# An antibody Fv against a YkoF domain protein

We began with an antibody Fv whose heavy CDR-H2 lay against a target helix, with CDR-H3 reaching across neighbouring strands and loops and the light chain alongside. The target was a putative thiamin/hydroxymethyl pyrimidine-binding YkoF domain protein from Moorellaceae. All structures and binding effects here were computed, and none was measured.

Target sequence: MMLACQLSLYPLGTAAYTPVIKEAVAALEQSGVEVEVNAMSTIIRGEEEAIWRAARQLFRVAADRGEAVLIMTVSNRCGCKVATG

Starting design: VH: QVQLVQSGGGVVQPRRSLRLSCAASGFTFSKSNMHWVRQAPGKGLEWVAVILRVLGSEYYADSVKGRFTVSRDNSKNTLYLQMNSLRAEDTSVYYCARTNYIINTETGKAELSLTWGQGTLVTVSS VL: QPVLTQPPSASGSPGQRVTISCSGSSSNIGAFGVNWYQQLPGTAPKLLIYSDNKRPSGVPDRFSGSKSGTSASLAISGLQSEDEAVYYCAAGHLNLSKFSVFGGGTKLTVL

Numbering ran sequentially along each chain. Heavy N33 and R53 both met target E29, while heavy L52, V54, L55 and Y59 covered the target surface around K22, V25 and A26. Heavy I103 and T105 hydrogen-bonded through their backbones to target E34 and V82. Light L96, F32 and F99 rested on the same helix as CDR-H2, and light K54 paired with target E47. Each candidate was built from, and compared with, the best design so far, the incumbent.

## Around the target helix

Upon heavy R53N with heavy Y59H, the complex was predicted to form far less readily. Heavy R53 had made a salt bridge to target E29 and a hydrogen bond to the V35 backbone. Heavy Y59 had bonded to the backbone of target K22 and leaned on A26. No reliable pose emerged. Asparagine lacks arginine's charge and reach, and histidine is shorter than tyrosine, so either could have been responsible.

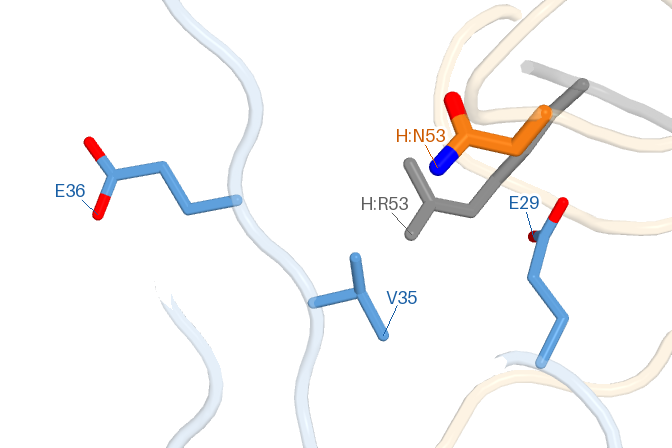
Heavy R53N near target E29, V35 and E36, with the old side chain gray, the new one orange and target residues blue. Dashes in these pictures mark polar contacts in a single prediction; the discussion ignores those that don't recur across predictions.

Predicted binding under heavy L52V with light L96D was severely impaired. Both leucines had touched target A26, the light one also reaching E23, and the candidate could not be placed with confidence. Valine may have fallen short, or aspartate may have been repelled by target E23.

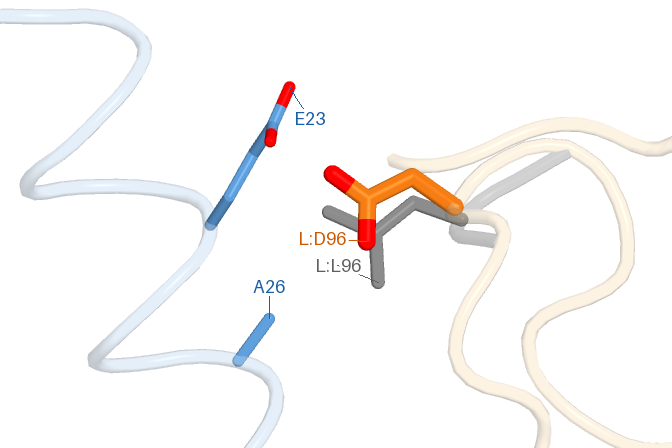
Light L96D beside target E23 and A26, with the variant laid onto the earlier design's pose.

Next we modelled heavy A110G with light F99A, which appeared to impair binding greatly. Heavy A110 had only grazed target M2, G32 and G46, whereas light F99 had lain against Q30. The new pose was uncertain. Losing the ring was a plausible cause, though glycine could also have loosened CDR-H3.

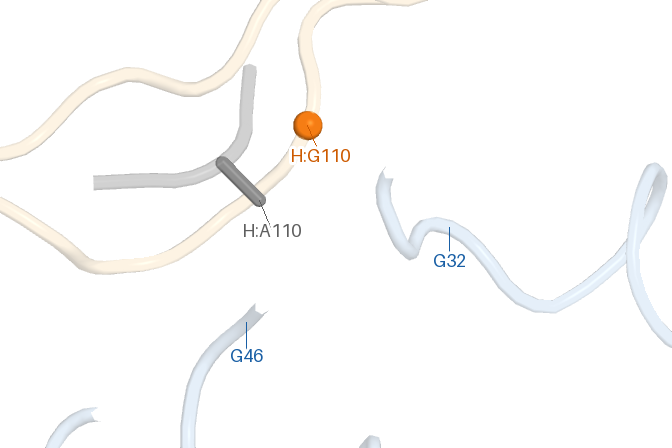
Heavy A110G near target G32 and G46.

## CDR-H3 and CDR-H2

It seemed that heavy I102G left predicted affinity higher. Isoleucine and glycine alike only brushed target E34, so the contacts did not explain the gain. Perhaps glycine let the loop settle more comfortably. This candidate became the incumbent.

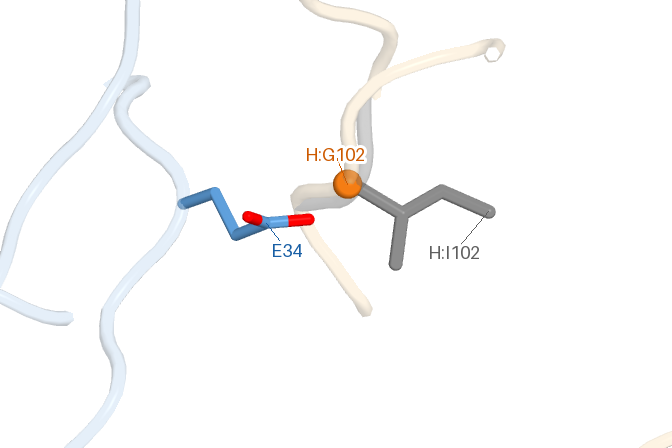
Heavy I102G near target E34.

We then logged heavy L52F, and predicted affinity worsened. Leucine had rested on target A26, and phenylalanine touched both A26 and E29. Extra contact did not mean a better fit: the ring may have crowded the glutamate that heavy N33 and R53 held.

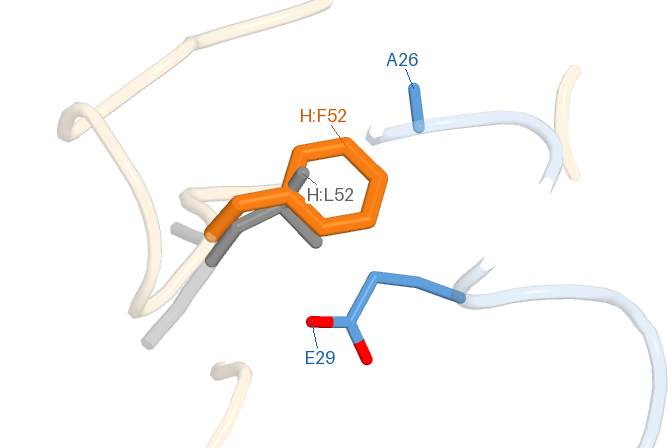
Heavy L52F beside target A26 and E29.

The binder next received heavy L52Y with heavy G108P, and the computed outcome was a steep decline. Heavy L52 had sat on target A26, and heavy G108 had skimmed M2, C80 and K81. No dependable pose remained. Tyrosine may have been too bulky, as phenylalanine seemed to be, but proline could equally have distorted CDR-H3.

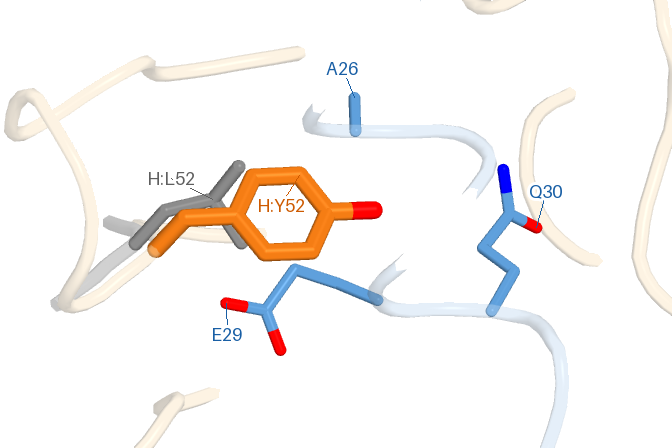
Heavy L52Y near target A26, E29 and Q30.

Upon heavy I103V, the modelled complex formed less readily. Valine kept the backbone hydrogen bond to target E34 and the packing against E34, R45 and C80, and it added M2. It is one carbon smaller than isoleucine, but no lost contact accounted for the drop.

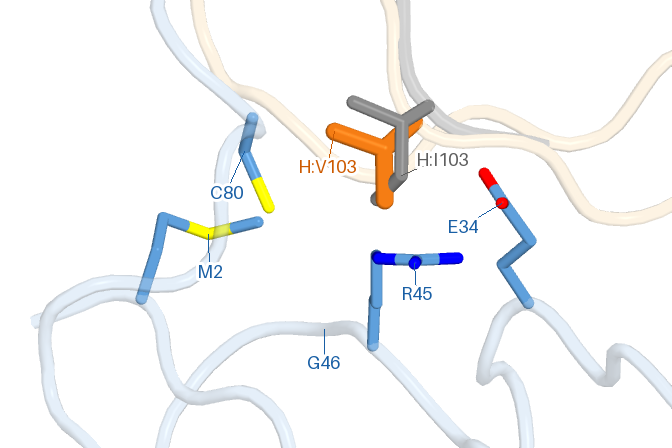
Heavy I103V among target M2, E34, R45, G46 and C80.

## The light chain and its heavy neighbours

Under heavy A110V with light G33I, predicted binding improved. Heavy A110 had scarcely reached target M2, G32 and G46, but valine settled onto G46. Light G33 had grazed target R53, and isoleucine now lay against S31. Small target residues leave room for branched side chains, which probably filled gaps here. The two shared the credit and entered the incumbent together.

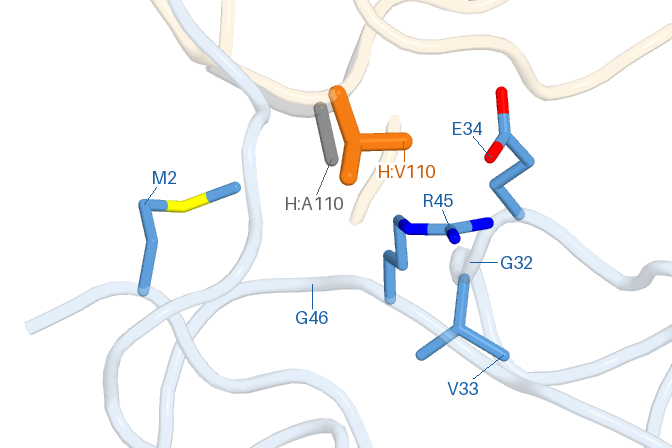
Heavy A110V near target G32, V33 and G46.

We modelled light K54M with light L96Y, and binding appeared essentially unaffected. Methionine gave up the salt bridge to target E47, and tyrosine kept target E23 but lost A26. Meanwhile heavy Y59 recovered its hydrogen bond to the target K22 backbone, which the incumbent had lacked. Either those losses mattered little or something offset them. The incumbent stayed.

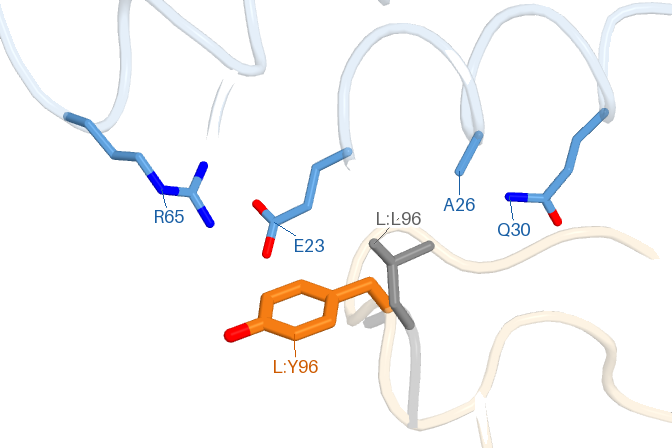
Light L96Y near target E23, A26, Q30 and R65.

Heavy Y59Q with light G30Y seemed to leave predicted affinity much lower. Heavy Y59 had covered target A26, whereas glutamine only skimmed E23 and A26. Light position 30 went from no steady contact to a glancing one with target R53. New packing of heavy S57 on target K22 and light F99 on A26 did not compensate. Both replacements of heavy Y59 had now accompanied large drops, suggesting that tyrosine mattered, though neither was tested alone.

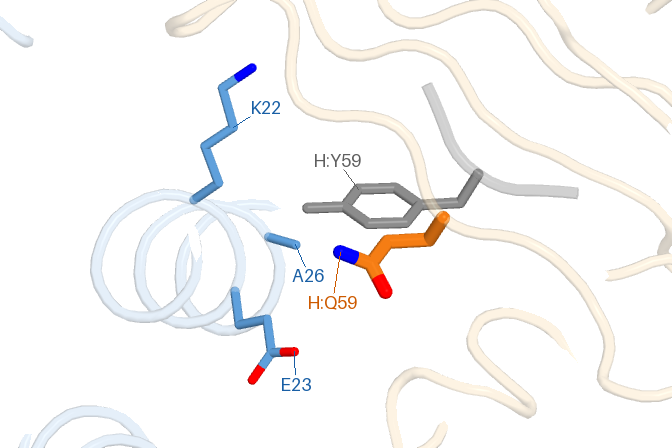
Heavy Y59Q near target K22, E23 and A26.

We logged heavy N33S with light D52G, and computed affinity worsened sharply. Serine preserved asparagine's hydrogen bond to target E29, while glycine lost the aspartate's faint contact with target R53. Heavy L52 and L55 even gained packing on target E29 and V25, respectively. The contacts explained little, though removing a negative charge near that arginine may have hurt.

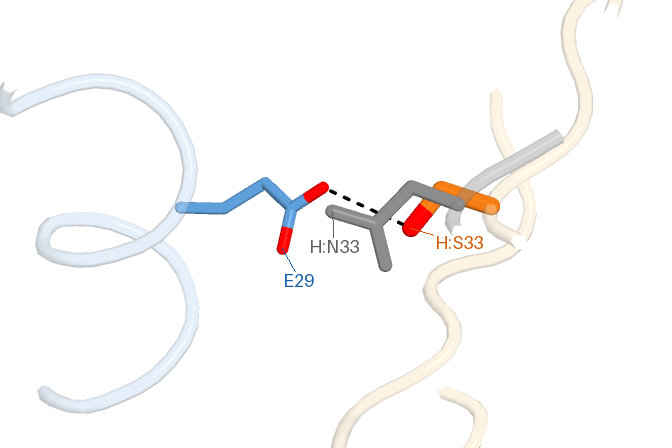
Heavy N33S beside target E29.

## The CDR-H3 tip and the helix edge

With heavy E106Q, the predicted outcome was no real change. Glutamate and glutamine both only grazed target K81, so the charge apparently contributed little. Heavy L55 picked up target V25, but the incumbent stood.

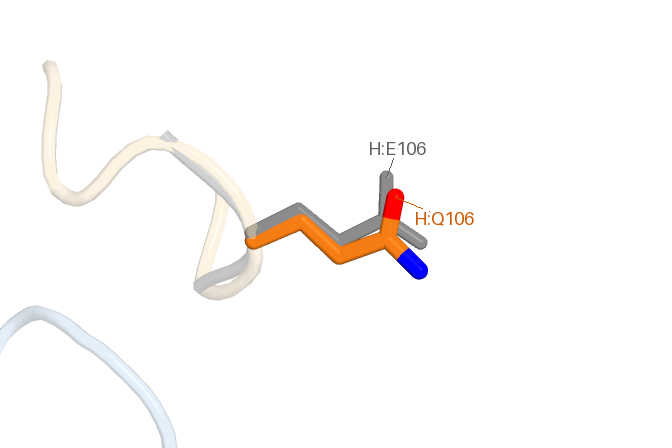
Heavy E106Q, with no target residue close enough to be drawn.

Upon heavy I103V, now in the incumbent carrying heavy V110 and light I33, the complex was predicted to form about as readily. The backbone bond to target E34 and the packing on E34, R45 and C80 all persisted. The same mutation had been costly earlier, so its effect seemed to depend on its surroundings. Isoleucine was retained.

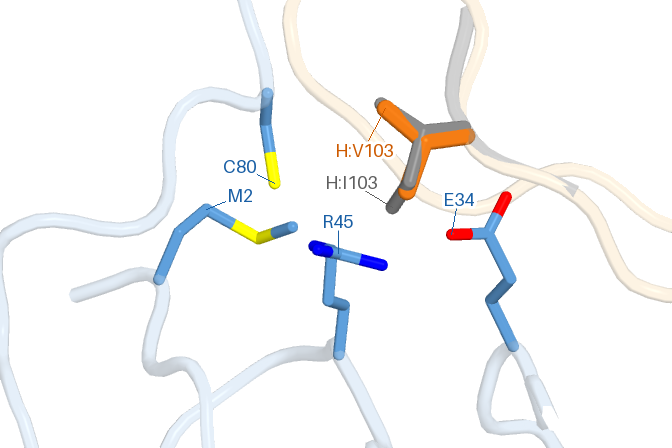
Heavy I103V among target M2, E34, R45 and C80.

Under heavy L55Y with light L94K, modelled binding improved. Leucine had rested on target K22, and tyrosine spanned both K22 and V25. A broad ring suits a lysine's hydrocarbon stem next to a valine. Light position 94 went from brushing target Q57 and R60 to brushing Q57 alone. Light A31 and F32 also gained packing on target Q57, and light I33 on G32. Either mutation could have driven the gain, and both joined the incumbent.

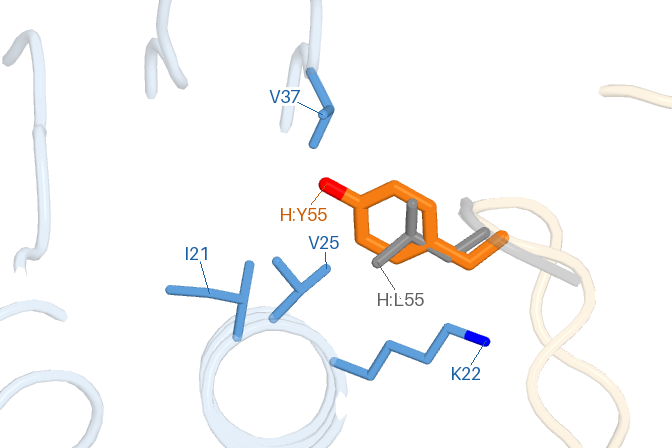
Heavy L55Y near target I21, K22, V25 and V37.

We modelled heavy T105I, which appeared to leave binding about where it was. Both residues lay against target V82 and bonded to it backbone to backbone. Such a bond needs no particular side chain, which may explain the tolerance. The mutation was not kept.

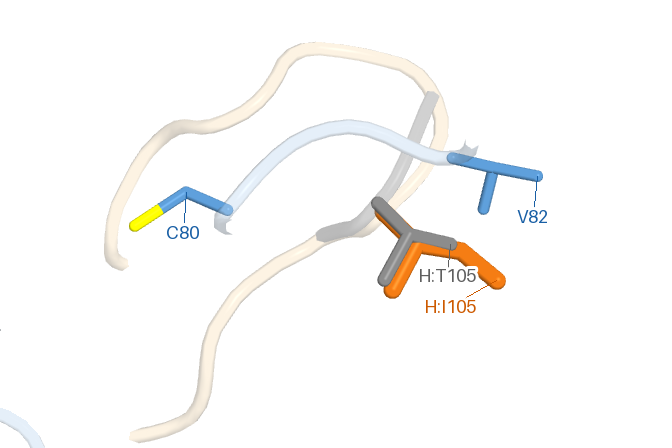
Heavy T105I beside target C80 and V82.

It seemed that heavy Y55R with heavy T107D left expected affinity far lower. Tyrosine had covered target K22 and V25, but arginine hardly reached K22. At heavy 107, threonine and aspartate both only skimmed target K81. Lost packing and a positive charge beside lysine were the likelier causes, though the aspartate could not be ruled out.

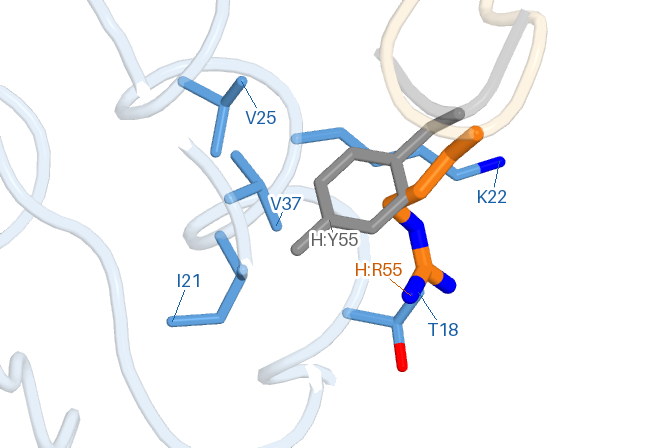
Heavy Y55R near target I21, K22, V25 and V37.

## What the target wanted

The best design carried heavy L55Y, I102G and A110V with light G33I and L94K. It was predicted to bind far better than the start, with a confidently modelled interface.

Best design: VH: QVQLVQSGGGVVQPRRSLRLSCAASGFTFSKSNMHWVRQAPGKGLEWVAVILRVYGSEYYADSVKGRFTVSRDNSKNTLYLQMNSLRAEDTSVYYCARTNYGINTETGKVELSLTWGQGTLVTVSS VL: QPVLTQPPSASGSPGQRVTISCSGSSSNIGAFIVNWYQQLPGTAPKLLIYSDNKRPSGVPDRFSGSKSGTSASLAISGLQSEDEAVYYCAAGHKNLSKFSVFGGGTKLTVL

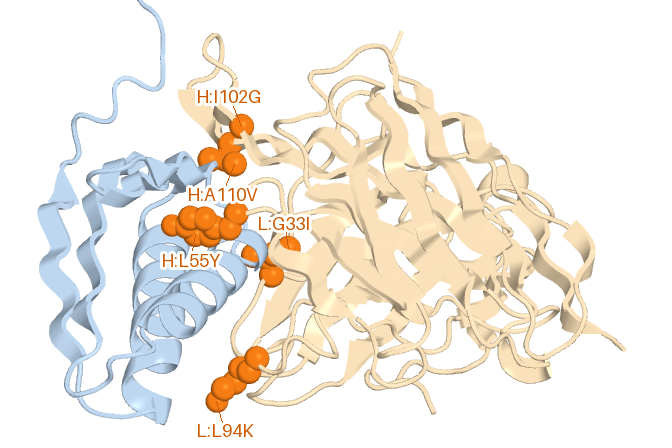
The whole final complex, with the target pale blue, the binder pale orange and side chains that differ from the start as orange spheres.

Along the target helix, the predictions favored nonpolar and aromatic cover: leucine at heavy 52, tyrosines at heavy 55 and 59, and phenylalanine at light 99, with leucine or tyrosine at light 96. Target E29 was held by heavy R53 and N33. Most of these preferences came from paired mutations and remained inferences.

In CDR-H3, the predictions favored glycine at heavy 102, and the backbone bonds from heavy 103 and 105 persisted with the branched side chains tried, isoleucine being the safer choice at 103. Heavy V110 and light I33 together suited the small target residues G46, S31 and G32. The charge at heavy 106 seemed dispensable, as perhaps did the light K54 salt bridge.

The predictions argued against a ring at heavy 52 and, less certainly, against like charges facing target K22 or E23 and against trimming the side chains that covered the helix.